# Nanobody mutations at an interface with TsaE

The target is the tRNA threonylcarbamoyladenosine biosynthesis protein TsaE from Flavobacteriales.

Target sequence: MEIVIGELSELKAKVTQIIKELPQGLIVVDGAMGAGKTTLIAEICRQLDVTDEPMSPTYPIINEYYSSSYGSIYHIDCYRLESEAEAQNIGMEDYLYSGSYCFVEWADNIKKLLPDNYVRVIVQARENIRIITIDK

Starting nanobody (VHH), numbered sequentially along the chain: QVQLVESGGGLVQVGGSLRLSCVVSGSISSRHSMGWYRQAPGKRREMVADILPSGRLQYAGSVKGRFTISRDNAKKTSYLQMNNVKPEDTGVYYCRLYSRGNYWGQGTQVTVSS

All structures and outcomes are computed rather than measured, so each verdict on binding is a prediction from a modelled interface.

(1) The candidate with p.Arg31Lys and p.Ser33Asp in CDR1 greatly underperforms the starting nanobody in silico. Arg31 originally forms a salt bridge with target Glu93 and rests against target Tyr97, whose backbone hydrogen-bonds to binder Ser33. The candidate cannot be placed reliably. Lysine lacks arginine's broad guanidinium group, and aspartate may suit the backbone contact poorly, but their effects are not separated.

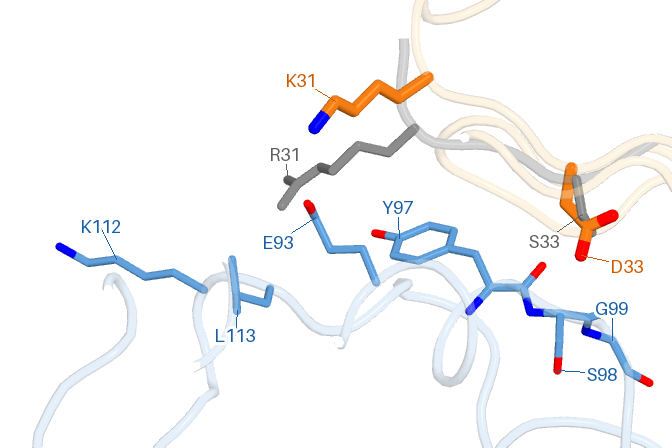
Mutations p.Arg31Lys and p.Ser33Asp are overlaid on the earlier pose near target Glu93, Tyr97 and Ser98, with old side chains gray, new ones orange and target residues blue. The close-ups each come from a single predicted structure, whose polar contacts are dashed; the text goes by what most predictions agree on, which may be fewer bonds.

(2) Combining p.Arg31Tyr in CDR1 with p.Arg100Trp in CDR3 is predicted to be very harmful. The two arginines form salt bridges with target Glu93 and Asp116, respectively. Neutral aromatic rings cannot replace this charge pairing, which may explain why no dependable pose emerges.

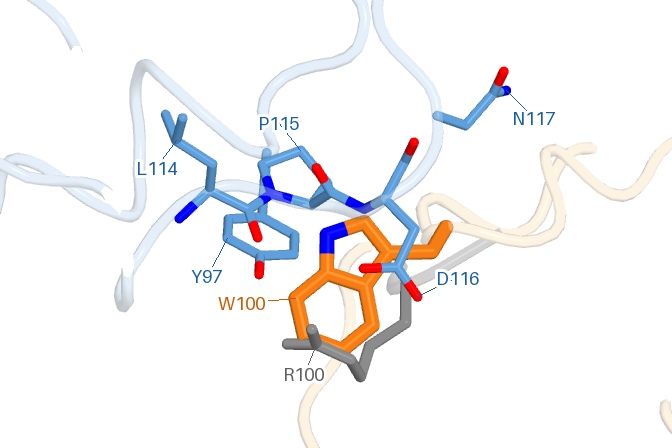
Mutation p.Arg100Trp is overlaid on the earlier pose near target Pro115, Asp116 and Asn117.

(3) With p.Arg56Tyr alone, in CDR2, the modelled interface deteriorates sharply. Arg56 only grazes target Tyr74, Asp94 and Tyr95, so direct contacts do not explain why the pose becomes uncertain. Its positive charge may contribute at a distance from that aspartate.

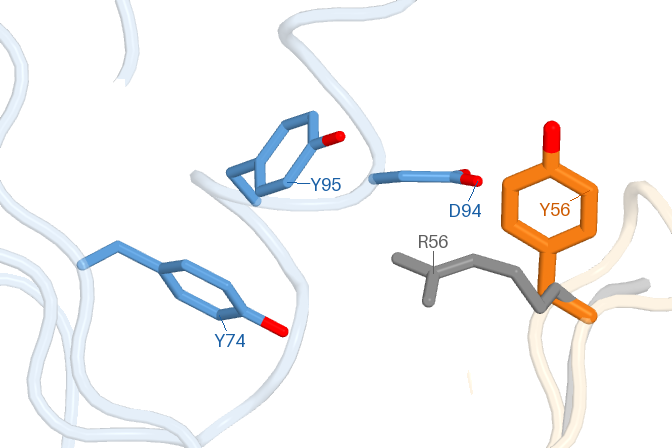
Mutation p.Arg56Tyr is superimposed on the earlier pose beside target Tyr74, Asp94 and Tyr95.

(4) The CDR2 pair p.Leu52Phe and p.Pro53Glu is inferior by the score. In the current lead, Leu52 lies against target Asp94 and Ser98, and Pro53 against target Asp94 and Tyr97. The candidate's placement is unresolved. A bulkier ring, the loss of proline's rigidity or a negative charge beside the aspartate could each contribute.

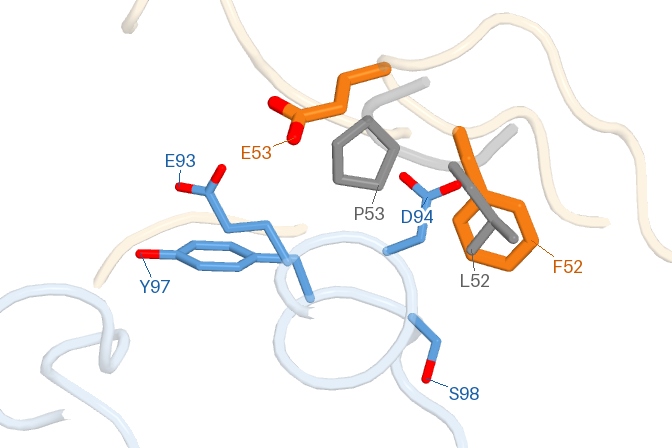
Mutations p.Leu52Phe and p.Pro53Glu are overlaid on the earlier pose near target Asp94, Tyr97 and Ser98.

(5) Together, p.Arg31Glu in CDR1 and p.Gly101Ser in CDR3 underperform by a wide margin in silico. Gly101 merely brushes target Asn117, whereas Arg31 pairs with target Glu93. Repulsion between the two glutamates is a plausible cause, although there is no trustworthy pose to support it.

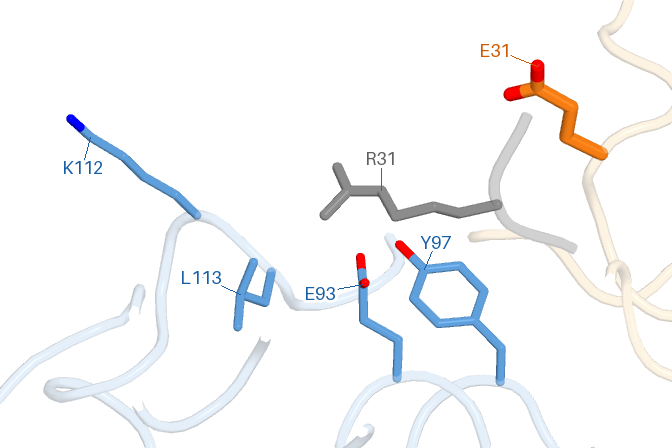
Mutation p.Arg31Glu is drawn on the earlier pose beside target Glu93 and Tyr97.

(6) The candidate carrying p.Pro53Ala in CDR2 and p.Gly101Arg in CDR3 is far inferior by the score. Alanine offers less surface than proline to target Asp94 and Tyr97, while arginine adds bulk and charge near target Asn117. Either could unsettle its loop, and the new contacts cannot be assigned.

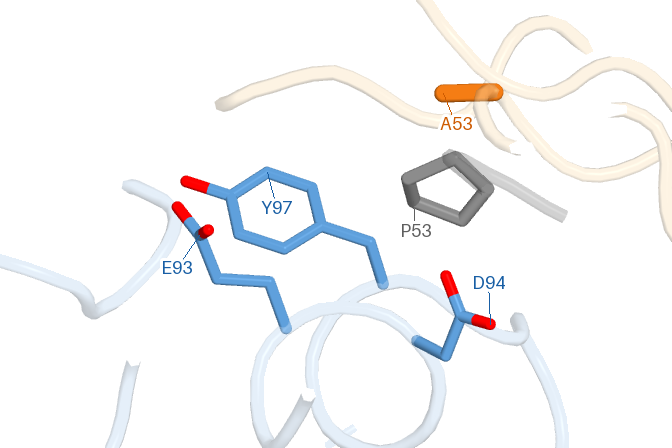
Mutation p.Pro53Ala is overlaid on the earlier pose near target Glu93, Asp94 and Tyr97.

(7) With p.Asn102Asp in CDR3, the modelled interface improves greatly, and this candidate becomes the current lead. Asp102 packs against target Asn117, which the original asparagine hardly reaches. Elsewhere, binder Ser33 gains a hydrogen bond to the target Ser98 backbone, the binder Arg45 backbone bonds to target Gln24, and binder Tyr98 meets target Gly25. Since the side chain's size scarcely changes, the new charge may help seat the loop.

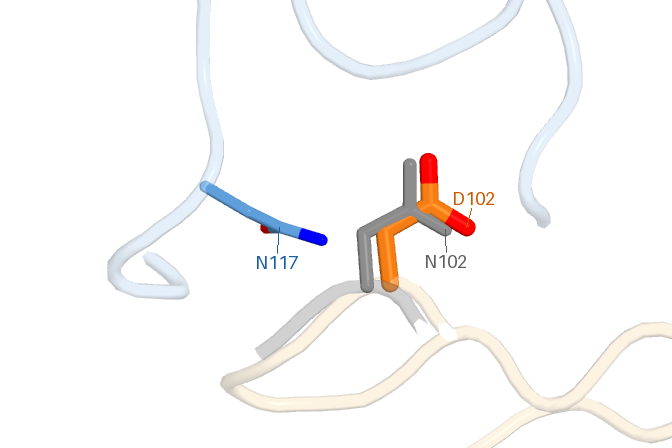
Mutation p.Asn102Asp is shown beside target Asn117.

(8) The combination of p.Leu52Arg in CDR2 and p.Tyr98Leu in CDR3 outperforms the current lead in silico, and both mutations are carried forward. Arg52 keeps the packing against target Asp94 and Ser98 and adds a hydrogen bond to that aspartate's backbone. Leu98 retains contact with target Tyr97 but gives up target Gly25, Leu26, Gly99 and Asn117. The nanobody shifts, bringing its Pro53 against target Glu93 and losing the Ser33 contacts with target Ser98 and the Arg45 bond to target Gln24. Arginine plausibly suits this acidic patch, but neither mutation can be credited alone.

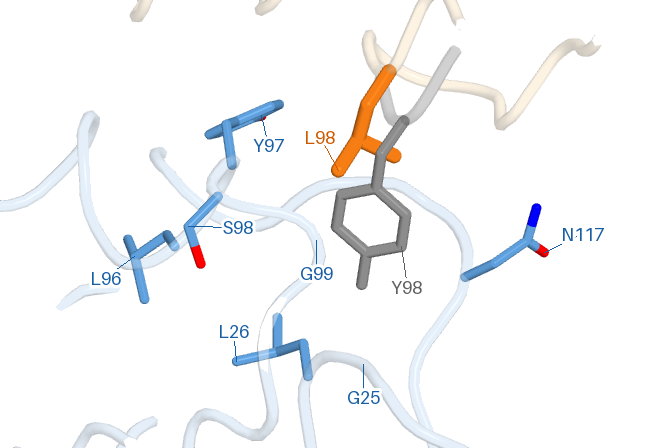
Mutation p.Tyr98Leu is shown among target Gly25, Leu26, Tyr97, Gly99 and Asn117.

(9) Introducing p.Asp50Asn in CDR2 and p.Arg100Leu in CDR3 is predicted to be strongly harmful. Asp50 has only marginal contact with target Ser98, while Arg100 engages target Asp116 through packing, a salt bridge and a hydrogen bond between backbones. No reliable pose results. Losing the salt bridge is the likelier cause, consistent with candidate 2, although both candidates carry a second mutation.

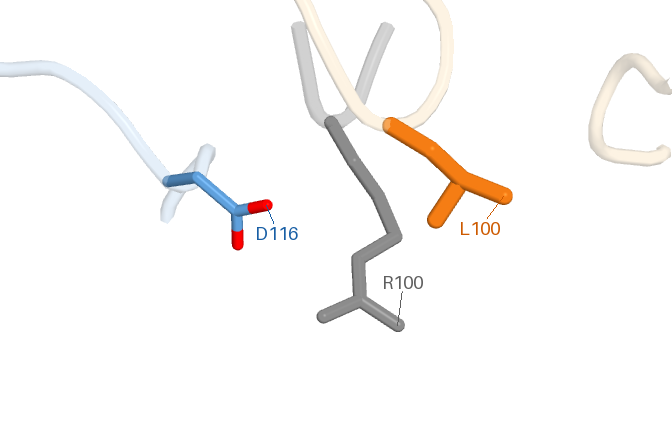
Mutation p.Arg100Leu is superimposed on the earlier pose beside target Asp116.

(10) The CDR3 pair p.Ser99Gly and p.Gly101Ser is superior by the score and joins the current lead. Position 99 stays at the fringe of target Tyr97 and Pro115, while Ser101 supplies a hydrogen bond to target Asp116. Binder Arg100 loses its packing on that aspartate but gains bonds to the backbone of target Lys112 and Leu114. Binder Arg52 also bonds to target Tyr74, and Arg31 stops packing against target Tyr97. Relocating the flexible glycine may let Arg100 adopt a more favorable orientation.

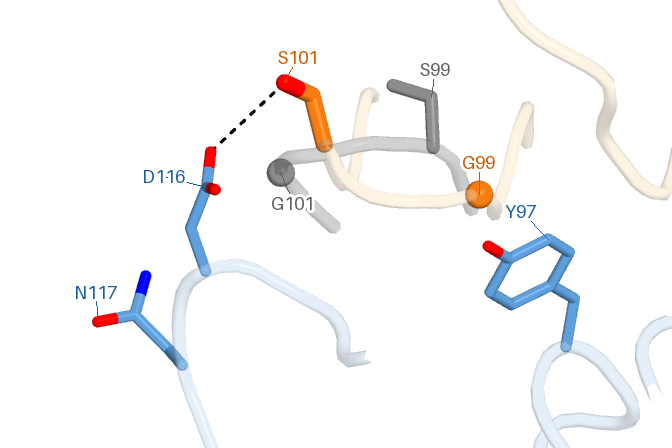
Mutations p.Ser99Gly and p.Gly101Ser are shown with target Tyr97, Asp116 and Asn117.

(11) In CDR2, p.Gln58Asn is predicted to be harmless but offers no clear gain, so it is not retained. Gln58 bonds to target Tyr74 in the starting model but has no persistent partner in the current lead. The shorter amide finds none either.

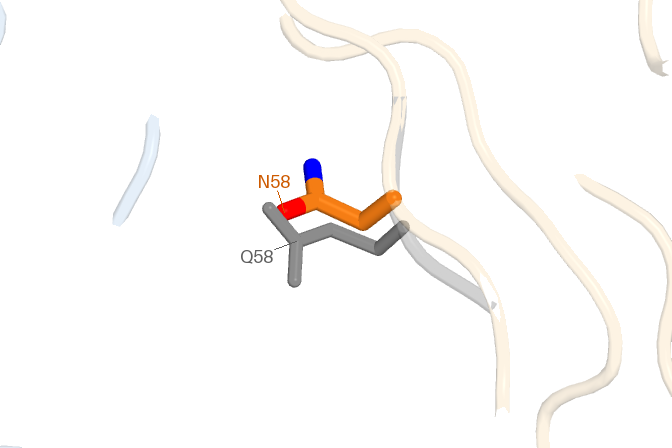
Mutation p.Gln58Asn is shown with no target residue close enough to draw.

(12) The candidate with p.Pro53Ile in CDR2 underperforms in silico. Proline rests on target Glu93 and Asp94; isoleucine contacts target Glu93 and Tyr97 and bonds through its backbone to target Asp94. Binder Arg31 and Arg52 lose packing against target Glu93 and Ser98, respectively, and Arg100 trades its bond to target Lys112 for packing on target Asp116. The branched side chain seems to fit at the expense of other contacts.

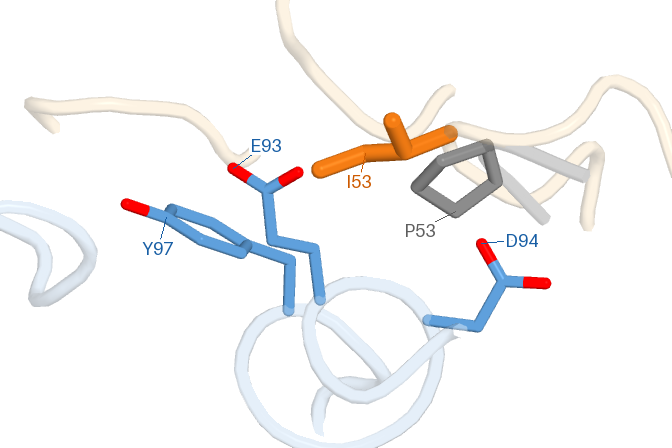
Mutation p.Pro53Ile is shown against target Glu93, Asp94 and Tyr97.

(13) On introducing p.Leu98Trp in CDR3, the modelled interface deteriorates markedly. Leucine packs only against target Tyr97, while tryptophan also reaches target Leu26, Gly99, Pro115 and Asn117. Binder Arg31 regains target Tyr97, but Arg100 loses its bonds to the backbone of target Lys112 and Leu114. The large ring may displace the loop, costing more than the added packing returns.

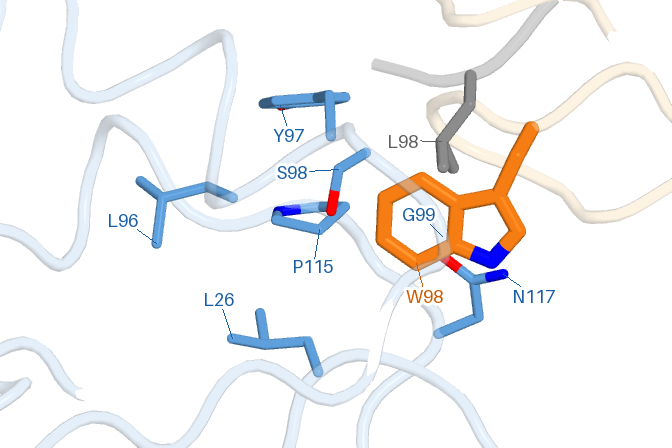
Mutation p.Leu98Trp is shown among target Leu26, Tyr97, Gly99, Pro115 and Asn117.

(14) Pairing p.Ser33Gly in CDR1 with p.Ser54Met in CDR2 gives a candidate far inferior by the score. Ser33 touches target Tyr97 and bonds to its backbone, while Ser54 bonds to target Asp94 through both side chain and backbone. Both mutations remove a small hydroxyl side chain, which may account for the uncertain pose.

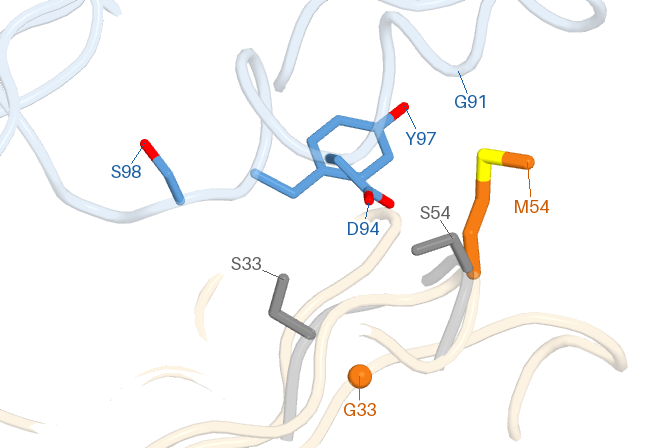
Mutations p.Ser33Gly and p.Ser54Met are overlaid on the earlier pose near target Asp94, Tyr97 and Ser98.

(15) With p.His32Tyr in CDR1 and p.Arg56Lys in CDR2, the candidate roughly matches the current lead in silico and is not adopted. Either ring at position 32 only skims target Tyr97, and Lys56 stays in slight contact with target Asp94. Alongside candidate 3, this suggests that position 56 favors a flexible, positive side chain.

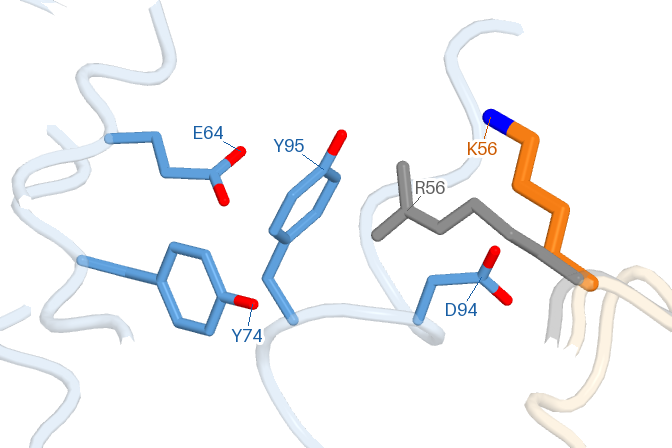
Mutation p.Arg56Lys is shown near target Glu64, Tyr74, Asp94 and Tyr95.

(16) The single CDR2 mutation p.Arg52His is predicted to be severely harmful. Arg52 hydrogen-bonds to target Tyr74 and the target Asp94 backbone and lies against target Ser98, whereas the histidine candidate has no convincing placement. A shorter, mostly neutral ring probably cannot span these partners. Leucine supports a pose in earlier leads, so shape may matter as well as charge.

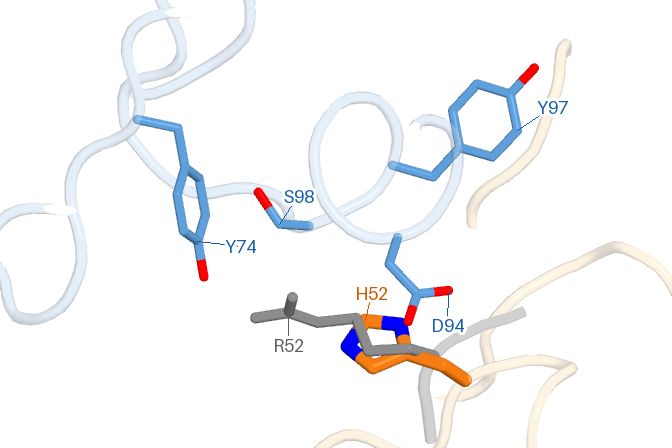
Mutation p.Arg52His is drawn on the earlier pose near target Tyr74, Asp94 and Ser98.

The best design overall is candidate 10, which carries p.Leu52Arg, p.Tyr98Leu, p.Ser99Gly, p.Gly101Ser and p.Asn102Asp. It far outperforms the starting nanobody in silico, and its interface is predicted with confidence.

Final sequence: QVQLVESGGGLVQVGGSLRLSCVVSGSISSRHSMGWYRQAPGKRREMVADIRPSGRLQYAGSVKGRFTISRDNAKKTSYLQMNNVKPEDTGVYYCRLLGRSDYWGQGTQVTVSS

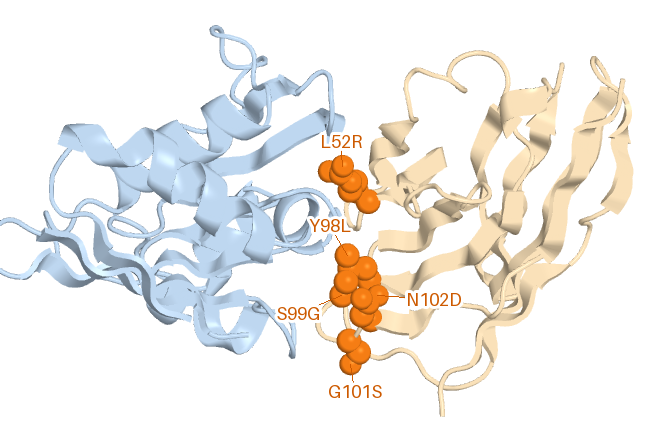
The whole final complex shows the target in pale blue and the binder in pale orange, with side chains that differ from the start as orange spheres.

The predictions favor a binder that meets the target's acidic Glu93, Asp94 and Asp116 with arginines and small hydrogen-bond donors. Along the target helix, binder Arg31 pairs with Glu93, binder Arg52 and Ser54 bond to Asp94, and binder Pro53 packs against both. Binder Ser33 and Leu98 contact target Tyr97. In CDR3, Arg100 and Ser101 hold target Asp116, with Gly99 alongside. Aspartate at position 102 is the only gain traced to a single mutation.

The models tolerate conservative changes at peripheral binder positions 32, 56 and 58. They disfavor histidine at 52, isoleucine at 53, tyrosine at 56 and tryptophan at 98. Every candidate replacing binder Arg31, Ser33, Ser54 or Arg100 also fares much worse, although always with two mutations at once. Overall, the predictions favor preserving charge pairs and hydrogen bonds, and avoiding added bulk that disturbs them.